The target was a bacterial DUF2188 domain-containing protein.

Target sequence: MTDKDRHVVPNPNGGWEVKKPGAGRASAHTDTQAQASARAREITANTGGETVVHGRDGRIRQKDTSPKGHDPNPPRDKR

Starting nanobody, numbered sequentially along the chain: QVQLVESGGGLVQPGRSLRLSCAASGYTGTFFVMAWYRQAPGKQRELVASIFINGATFYADSVKGRFTISRDNGKNTVYLQMNSLKPEDTAVYYCNVDVYSYWGQGTQVTVSS

Folding the sequences together gives this model.
């Protein structure tokens, strides 16, 4: 469901955000994509939703379905 | 089911401008990413520009400084302002949302003397 999922997106002012669908405020702000991805996975481990990681170009780099285990290689920051 | 409708294409002379629009229907939320791709005859479809829900943007090097992507979240609509058009910009332009394989039917842009 949308409330359970988190998206990792670039921040226009620098760094990365963890965003919930439909929310105006970010759930977290980080310096790197890897940090944002880790934070998003912590949240979705608790909610049962998916973590969706976007590259700077908008393309989906990774989707992690929790709580069914973890993909071995999350995306790296591609500044 | 989400439907995407592109418009604004046409035949123009080099140096002129066009503005493309893509309206999404059949979806009540707001897309995280909206994008424009293009495909010229005999070439692979390429990303032109994308815009995130938070305003972050990306442009292909070949269009930076000439093209501007924007979005209207209230209308689920993405725009591409194309200035200083060149013959090499000739292609079918497609919009795409959230990269979940939702694509429009495309609009032809032809830049010719």
């Amino acid at each position: 469901m949308t409330d359970k999922d988190r998206h990792v997106v670039p921040n226009p002012n620098g760094g990365w955000e963890v965003k919930k669908p439909g929310a105006g405020r970010a759930s977290a702000h980080t310096d790197t994509q890897a940090q944002a991805s880790a934070r998003a996975r912590e949240i979705t481990a608790n909610t049962g939703g998916e973590t969706v990681v976007h590259g700077r170009d908008g393309r989906i780099r990774q989707k992690d379905t929790s709580p069914k285990g973890h993909d071995p290689n999350p995306p790296r920051d591609k500044r | 089911q989400v439907q995407l409708v592109e418009s604004g294409g046409g035949l123009v002379q080099p140096g002129r401008s066009l503005r493309l629009s893509c309206a999404a229907s059949g979806y009540t939320g707001t897309f995280f990413v909206m994008a424009w791709y293009r495909q010229a005859p005999g070439k692979q479809r390429e990303l032109v520009a994308s815009i995130f829900i938070n305003g972050a943007t990306f442009y292909a090097d070949s269009v930076k400084g000439r093209f501007t992507i924007s979005r209207d979240n209230g209308k689920n609509t993405v725009y591409l302002q194309m200035n200083s058009l060149k013959p090499e910009d000739t292609a079918v332009y497609y919009c795409n949302v959230d990269v979940y394989s939702y694509w429009g039917q495309g609009t032809q842009v032809t830049v010719s003397s």

All structures here were generated by a model, and their effects on binding were predicted, not measured.

The first variant, S50I/N54D/F58W, changed the binder's CDR2. S50 had hydrogen-bonded to the backbone of target D57, and F58 had rested against target R56 and D57. Binder N54 had touched target P12 and hydrogen-bonded to target E17 and the P10 backbone. The modelled interface deteriorated sharply relative to the starting design, which remained the reference. No reliable binding arrangement emerged. Isoleucine lacks serine's hydroxyl, and aspartate would put a negative charge beside target E17, so lost hydrogen bonds and repulsion were plausible causes.

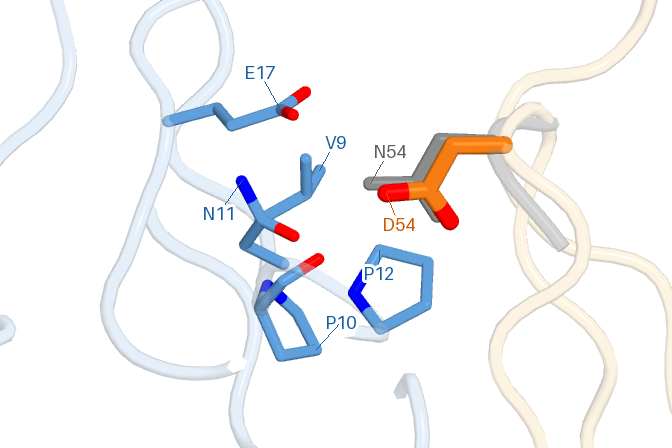
N54D near target P10, P12 and E17, with the old side chain gray, the new one orange and target residues blue. These views use one predicted model apiece and draw its polar contacts as dashes; a bond that most other predictions lack is treated as absent in the text.

F52W/I53V altered two CDR2 neighbours. F52 had lain against target V9, P10, H54, R56 and G58, while I53 had touched target K19. Predicted binding was much weaker, and the nanobody could not be placed with confidence. Tryptophan may have been too large for the site that held the phenyl ring, although its effect could not be separated from the shortening at binder position 53.

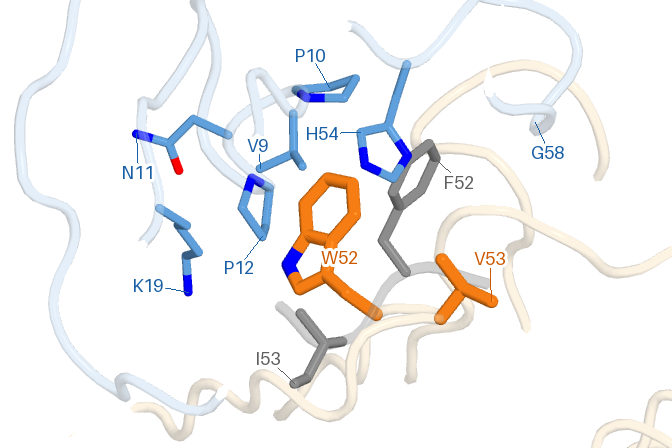
F52W/I53V with target V9, P10, K19, H54 and G58.

In F52Y/F58L/D98I, the same ring gained a hydroxyl. The other mutations replaced F58, which had covered target R56 and D57, and D98 in CDR3, which had only grazed target I60. This variant's modelled interface deteriorated badly, leaving no trustworthy contacts to inspect. Burying a hydroxyl without a partner is costly, and leucine offers arginine no flat aromatic face, so either could have contributed.

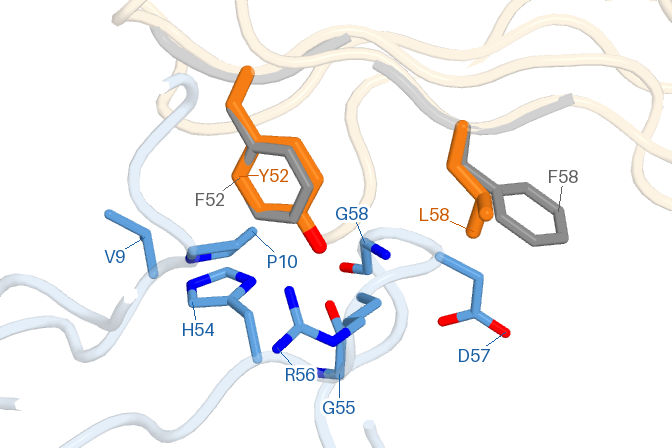
F52Y and F58L beside target V9, P10, H54, R56 and D57.

V33Q/V99H exchanged two valines for larger, more polar residues. V33 in CDR1 had contacted target H54 and G58, and V99 in CDR3 had brushed target I60. The result was far weaker predicted binding, with no well-defined complex. A short side chain can sit close to a target glycine, and glutamine may have needed more room than that spot allowed, though the histidine could also have mattered.

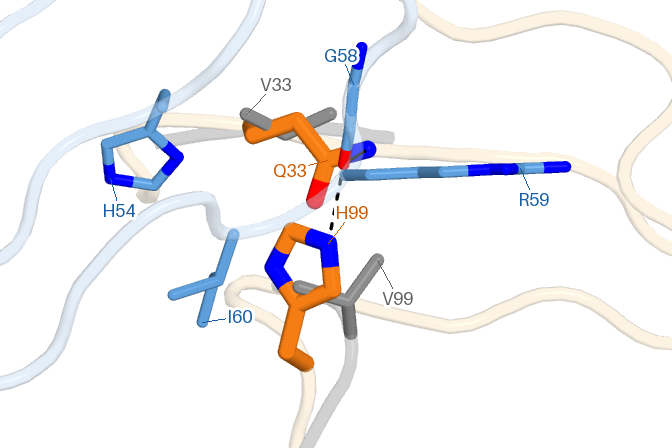
V33Q/V99H alongside target H54, G58, R59 and I60.

Next came S50P/F52D/D98R, affecting the serine bonded to target D57, the ring lying between target V9 and G58, and the aspartate near target I60. Predicted binding fell far below that of the reference, and the binder's placement was uncertain. Proline has no hydroxyl to offer, and aspartate is a poor partner for the nonpolar target V9 and P10, so CDR2 probably lost both polar and hydrophobic support.

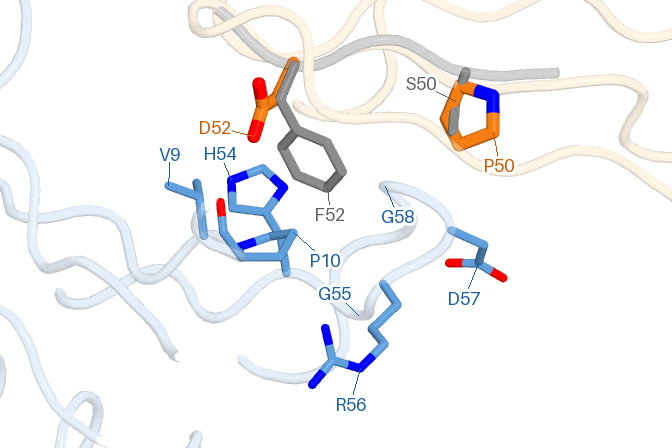
S50P and F52D with target V9, P10, H54, D57 and G58.

F32I was a single mutation in CDR1, where the phenylalanine had leaned on target H7, K19 and P21. The modelled interface improved, and this variant became the reference. I32 kept only the contact with target H7. Elsewhere, binder D98 reached target M1, and binder I53 drew away from target K19. The smaller, branched side chain may have let the loops settle more comfortably, even though it touched less of the target itself.

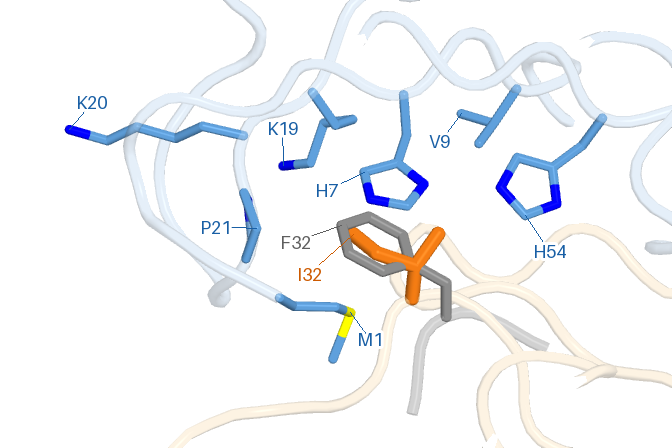
F32I among target M1, H7, K19, P21 and H54.

I32P/F52M/D98S replaced that isoleucine against target H7, along with F52 over target V9 and P10 and D98 against target M1. Compared with the new reference, predicted binding was much weaker. The model found no dependable fit. Proline may have distorted CDR1, and flexible methionine may have been a poor substitute for a rigid, flat ring.

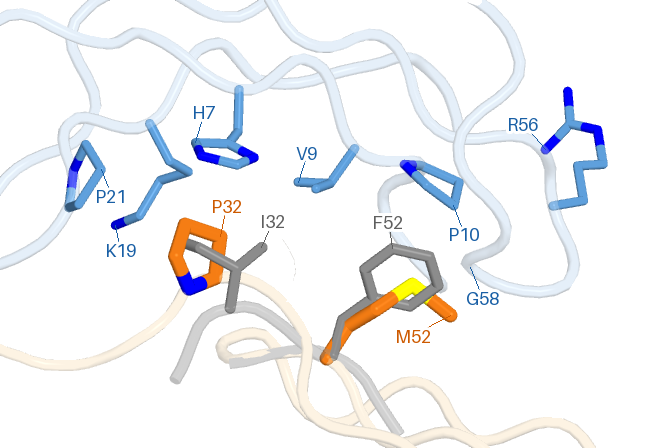
I32P and F52M near target H7, V9, P10, R56 and G58.

D98Q/V99P/Y100D rewrote a stretch of CDR3. D98 had touched target M1, V99 had touched target R59, and Y100 had lain on target I60 while hydrogen-bonding to target K63. Predicted binding grew stronger, and all three mutations joined F32I in the reference. The loop had changed partners: Q98 now met target I60, P99 sat against target M1 and H7, and D100 only skimmed target M1. Proline restricts the backbone and may have held the loop in a suitable shape, but the gain belonged to the three mutations together.

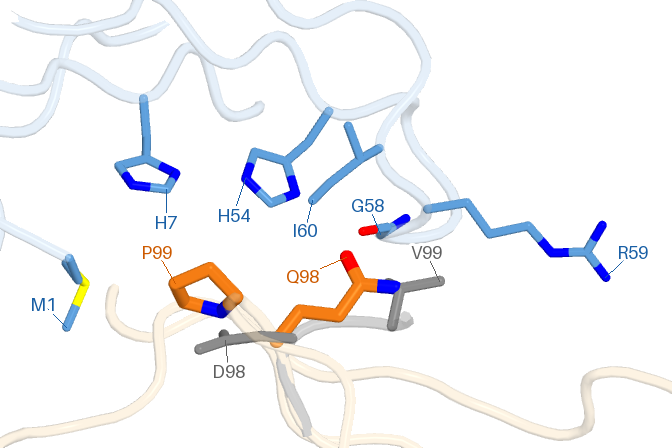
D98Q and V99P, with the binders superimposed, beside target M1, H7, R59 and I60.

P99W put a large aromatic residue in place of the proline that adjoined target M1 and H7. The modelled interface deteriorated, so the proline stayed. W99 contacted target M1 and I60 but not H7. Binder Q98 switched from target I60 to M1, and binder I32 lost a contact that it had by then formed with target H54. The added bulk, or the loss of proline's rigidity, apparently unsettled the neighbouring residues.

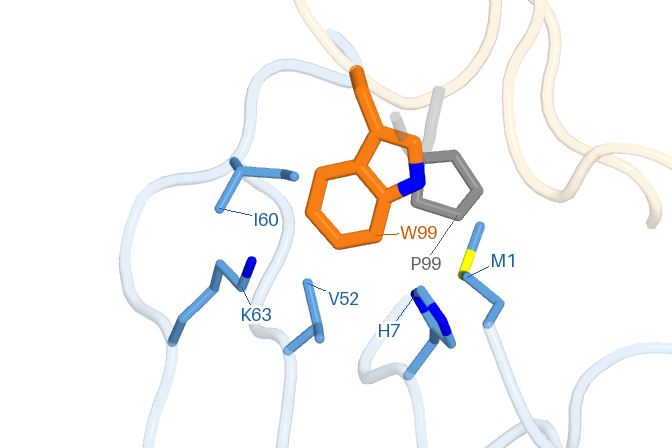
P99W with target M1, H7, I60 and K63.

F52I/N54V/Q98M introduced three aliphatic side chains. F52 had spanned target V9, P10, H54, R56 and G58, N54 had hydrogen-bonded to target P10 and E17, and Q98 had touched target I60. Predicted binding weakened greatly, and the nanobody shifted on the target. I52 retained only target H54 and G58, V54 moved to target H7, K19 and P21, and M98 met target R59 and I60. Binder A56 also left target P10 and P12. Without the ring and the amide, CDR2 seemed to lose its hold on that proline-rich stretch.

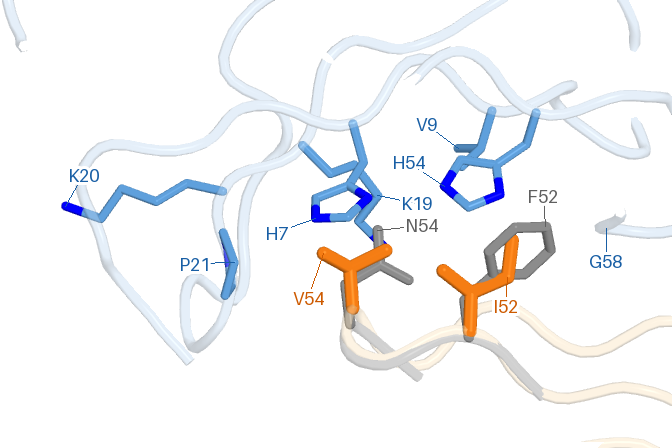
F52I and N54V, with the binders superimposed, near target H7, K19, P21, H54 and G58.

T30S/V33S/S50K involved a faint contact between T30 and target M1, the fit of V33 against target G58, and the hydrogen bond from S50 to target D57. A large deterioration of the modelled interface followed, with no credible docking. Lysine might look attractive near an aspartate, but the serine had bonded to the backbone, and a long side chain would probably overshoot it. Losing the valine's nonpolar surface may have added to the cost.

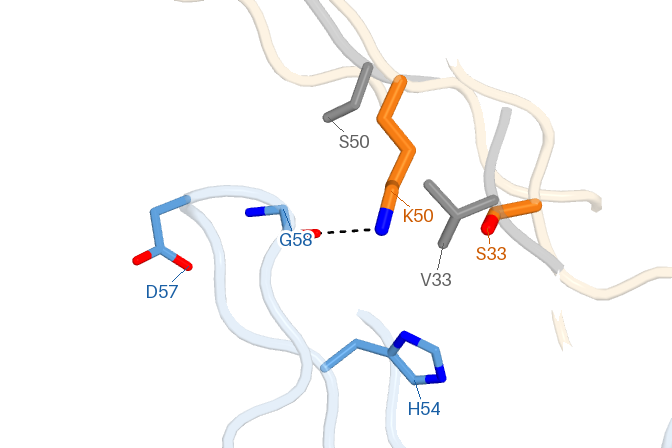
V33S and S50K next to target H54, D57 and G58.

S50K/I53Y/F58K combined that lysine with changes to I53, only marginally in reach of target K19, and F58, which had rested on target R56 and D57. Predicted binding was far weaker than for the reference, and the geometry of the complex was unresolved. Besides removing a hydroxyl and an aromatic face, the two lysines would have brought positive charge close to target R56 and R59, where repulsion was possible.

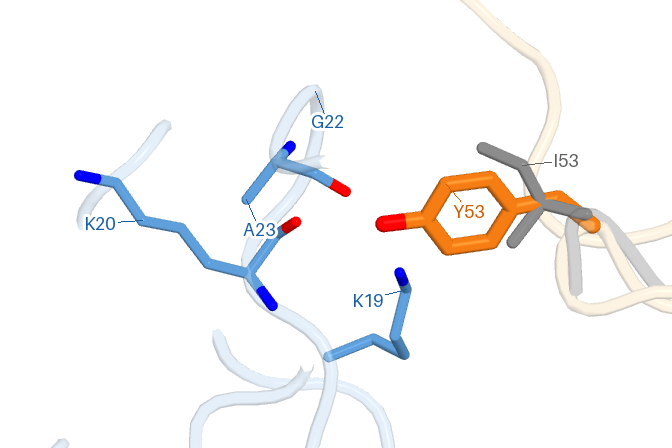
I53Y beside target K19, K20, G22 and A23.

I32Y/F52A/F58N added a ring to CDR1 and took two from CDR2. I32 had contacted target M1, H7 and H54, while the phenylalanines had covered target V9 and P10 and the loop around R56. The modelled interface deteriorated severely, and no new contacts could be assigned reliably. Alanine and asparagine probably left much of that surface uncovered, and tyrosine restored bulk where isoleucine had been preferred to phenylalanine.

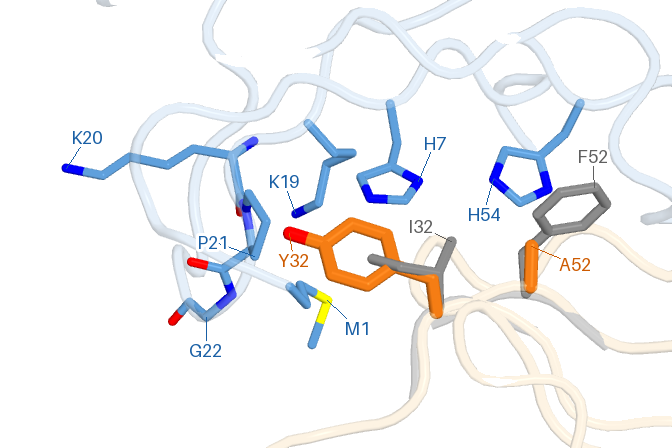
I32Y and F52A with target M1, H7, K19, P21 and H54.

T30Y/F52I/F58Y changed the same two phenylalanines, together with the threonine at the fringe of target M1. Predicted binding was weaker, and the reference was kept. Y30 reached target G22 and A23, and framework residue L47 gained target R59. However, I52 touched only target V9 and P10, Y58 touched only target D57, and binder I32 lost target H54. The added contacts at the edges apparently did not repay the thinner packing at the centre.

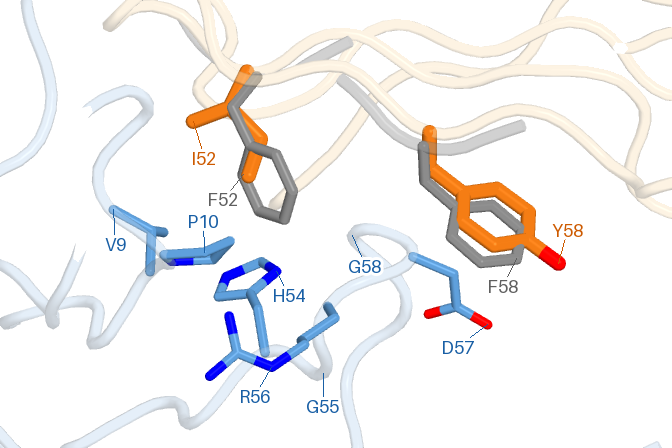
F52I and F58Y among target V9, P10, H54, R56 and D57.

S50H changed only the serine that hydrogen-bonded to the backbone of target D57. That alone made the modelled interface deteriorate drastically, with no convincing placement of the binder. Histidine can also form hydrogen bonds, so polarity was evidently not enough. The site probably needed a small side chain with its donor at just the right distance, which also fitted the variants carrying isoleucine, proline or lysine there.

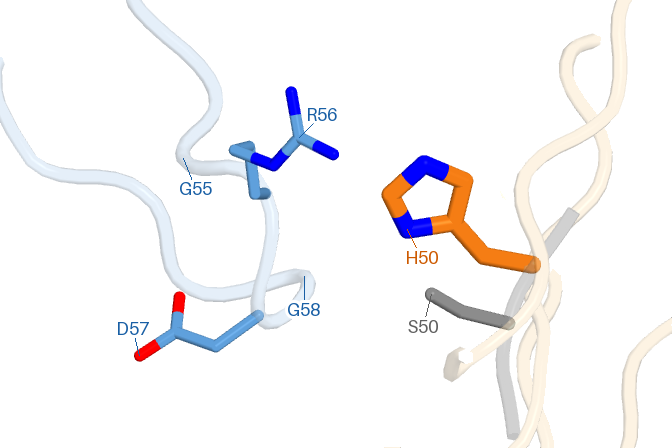
S50H beside target G55, R56, D57 and G58.

I32G/Q98W removed the side chain that met target M1, H7 and H54 and enlarged the one against target I60. Much weaker predicted binding resulted, and the model did not settle on a complex. Glycine may have left a gap and loosened CDR1, while tryptophan may have crowded the target loop containing I60.

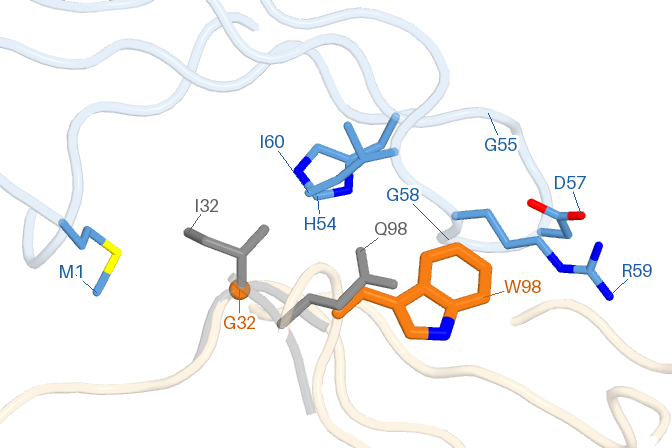
I32G/Q98W near target M1, H54, G58, R59 and I60.

T30S/S101N changed two peripheral residues. T30 had lightly brushed target M1, and S101 in CDR3 had made no lasting contact. The modelled interface improved, and both mutations entered the reference. S30 still only grazed target M1, and N101 found no steady partner. Binder N54 added close packing to its hydrogen bond with target E17, while binder Q98 lost target I60. The effect may have been indirect, as the mutated residues' own contacts did not explain it.

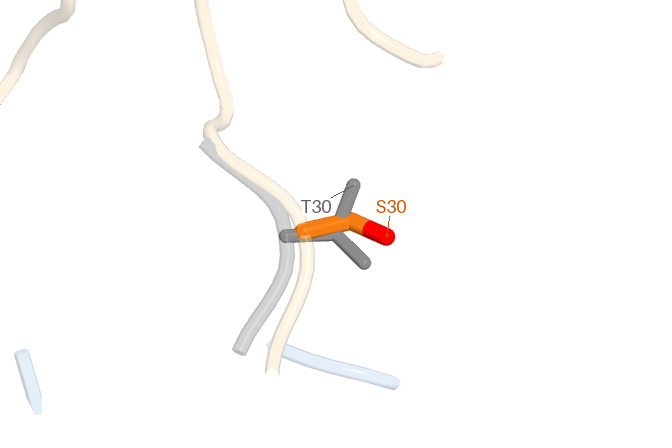
T30S, with no target residue close enough to be drawn.

T28S removed a methyl group from a CDR1 residue that had no persistent contact with the target. Predicted binding was essentially unchanged, and the reference kept its threonine. S28 likewise stayed clear of the target. Binder N54 lost its extra packing against target E17, which suggested that this contact mattered little by itself.

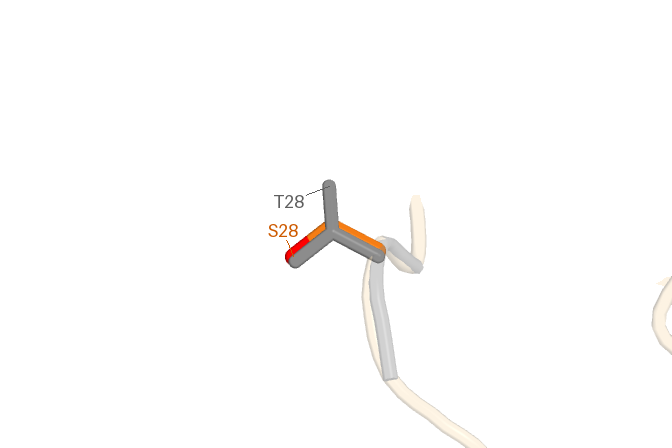
T28S, with no target residue near enough to appear.

The best design carried T30S/F32I/D98Q/V99P/Y100D/S101N. Its predicted binding was far stronger than that of the starting nanobody, although the interface was modelled with only moderate confidence.

Final sequence: QVQLVESGGGLVQPGRSLRLSCAASGYTGSFIVMAWYRQAPGKQRELVASIFINGATFYADSVKGRFTISRDNGKNTVYLQMNSLKPEDTAVYYCNVQPDNYWGQGTQVTVSS

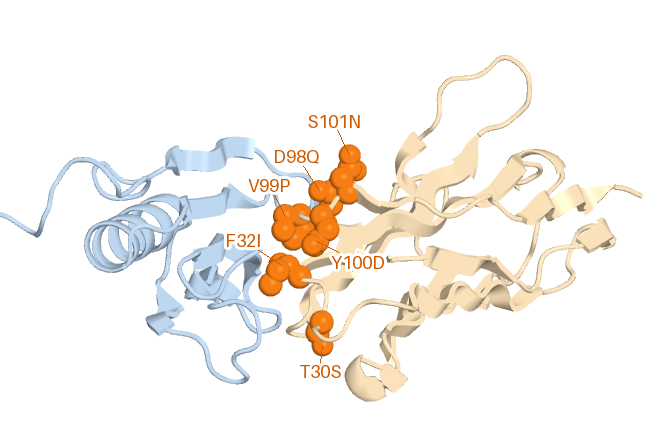
The whole final complex, with the target pale blue, the binder pale orange and the side chains that differ from the start as orange spheres.

Against this target, the predictions favored keeping the original CDR2 as the core of the interface. That meant a small hydroxyl at binder position 50 for the backbone of target D57, and phenylalanine at 52 across target V9, P10, H54, R56 and G58. It also meant a neutral amide at binder position 54 for target P10 and E17, and phenylalanine at 58 against target R56 and D57. Of these, only S50 was mutated alone, so the other preferences rested on contacts and combined mutations. Binder V33, L47 and A56 added nonpolar support against target G58, D57 and the P10 and P12 pair, respectively.

Around that core, the predictions favored a medium-sized, branched hydrophobic residue at binder position 32 for target M1, H7 and H54. They also favored proline at 99, flanked by Q98 and D100, against target M1 and H7. Binder S30 and N101 helped as a pair, for no clear structural reason. The predictions argued against a larger residue at binder position 50, tryptophan at 99, combinations that replaced V33, F52, N54 or F58, and giving up central packing for new contacts at the rim.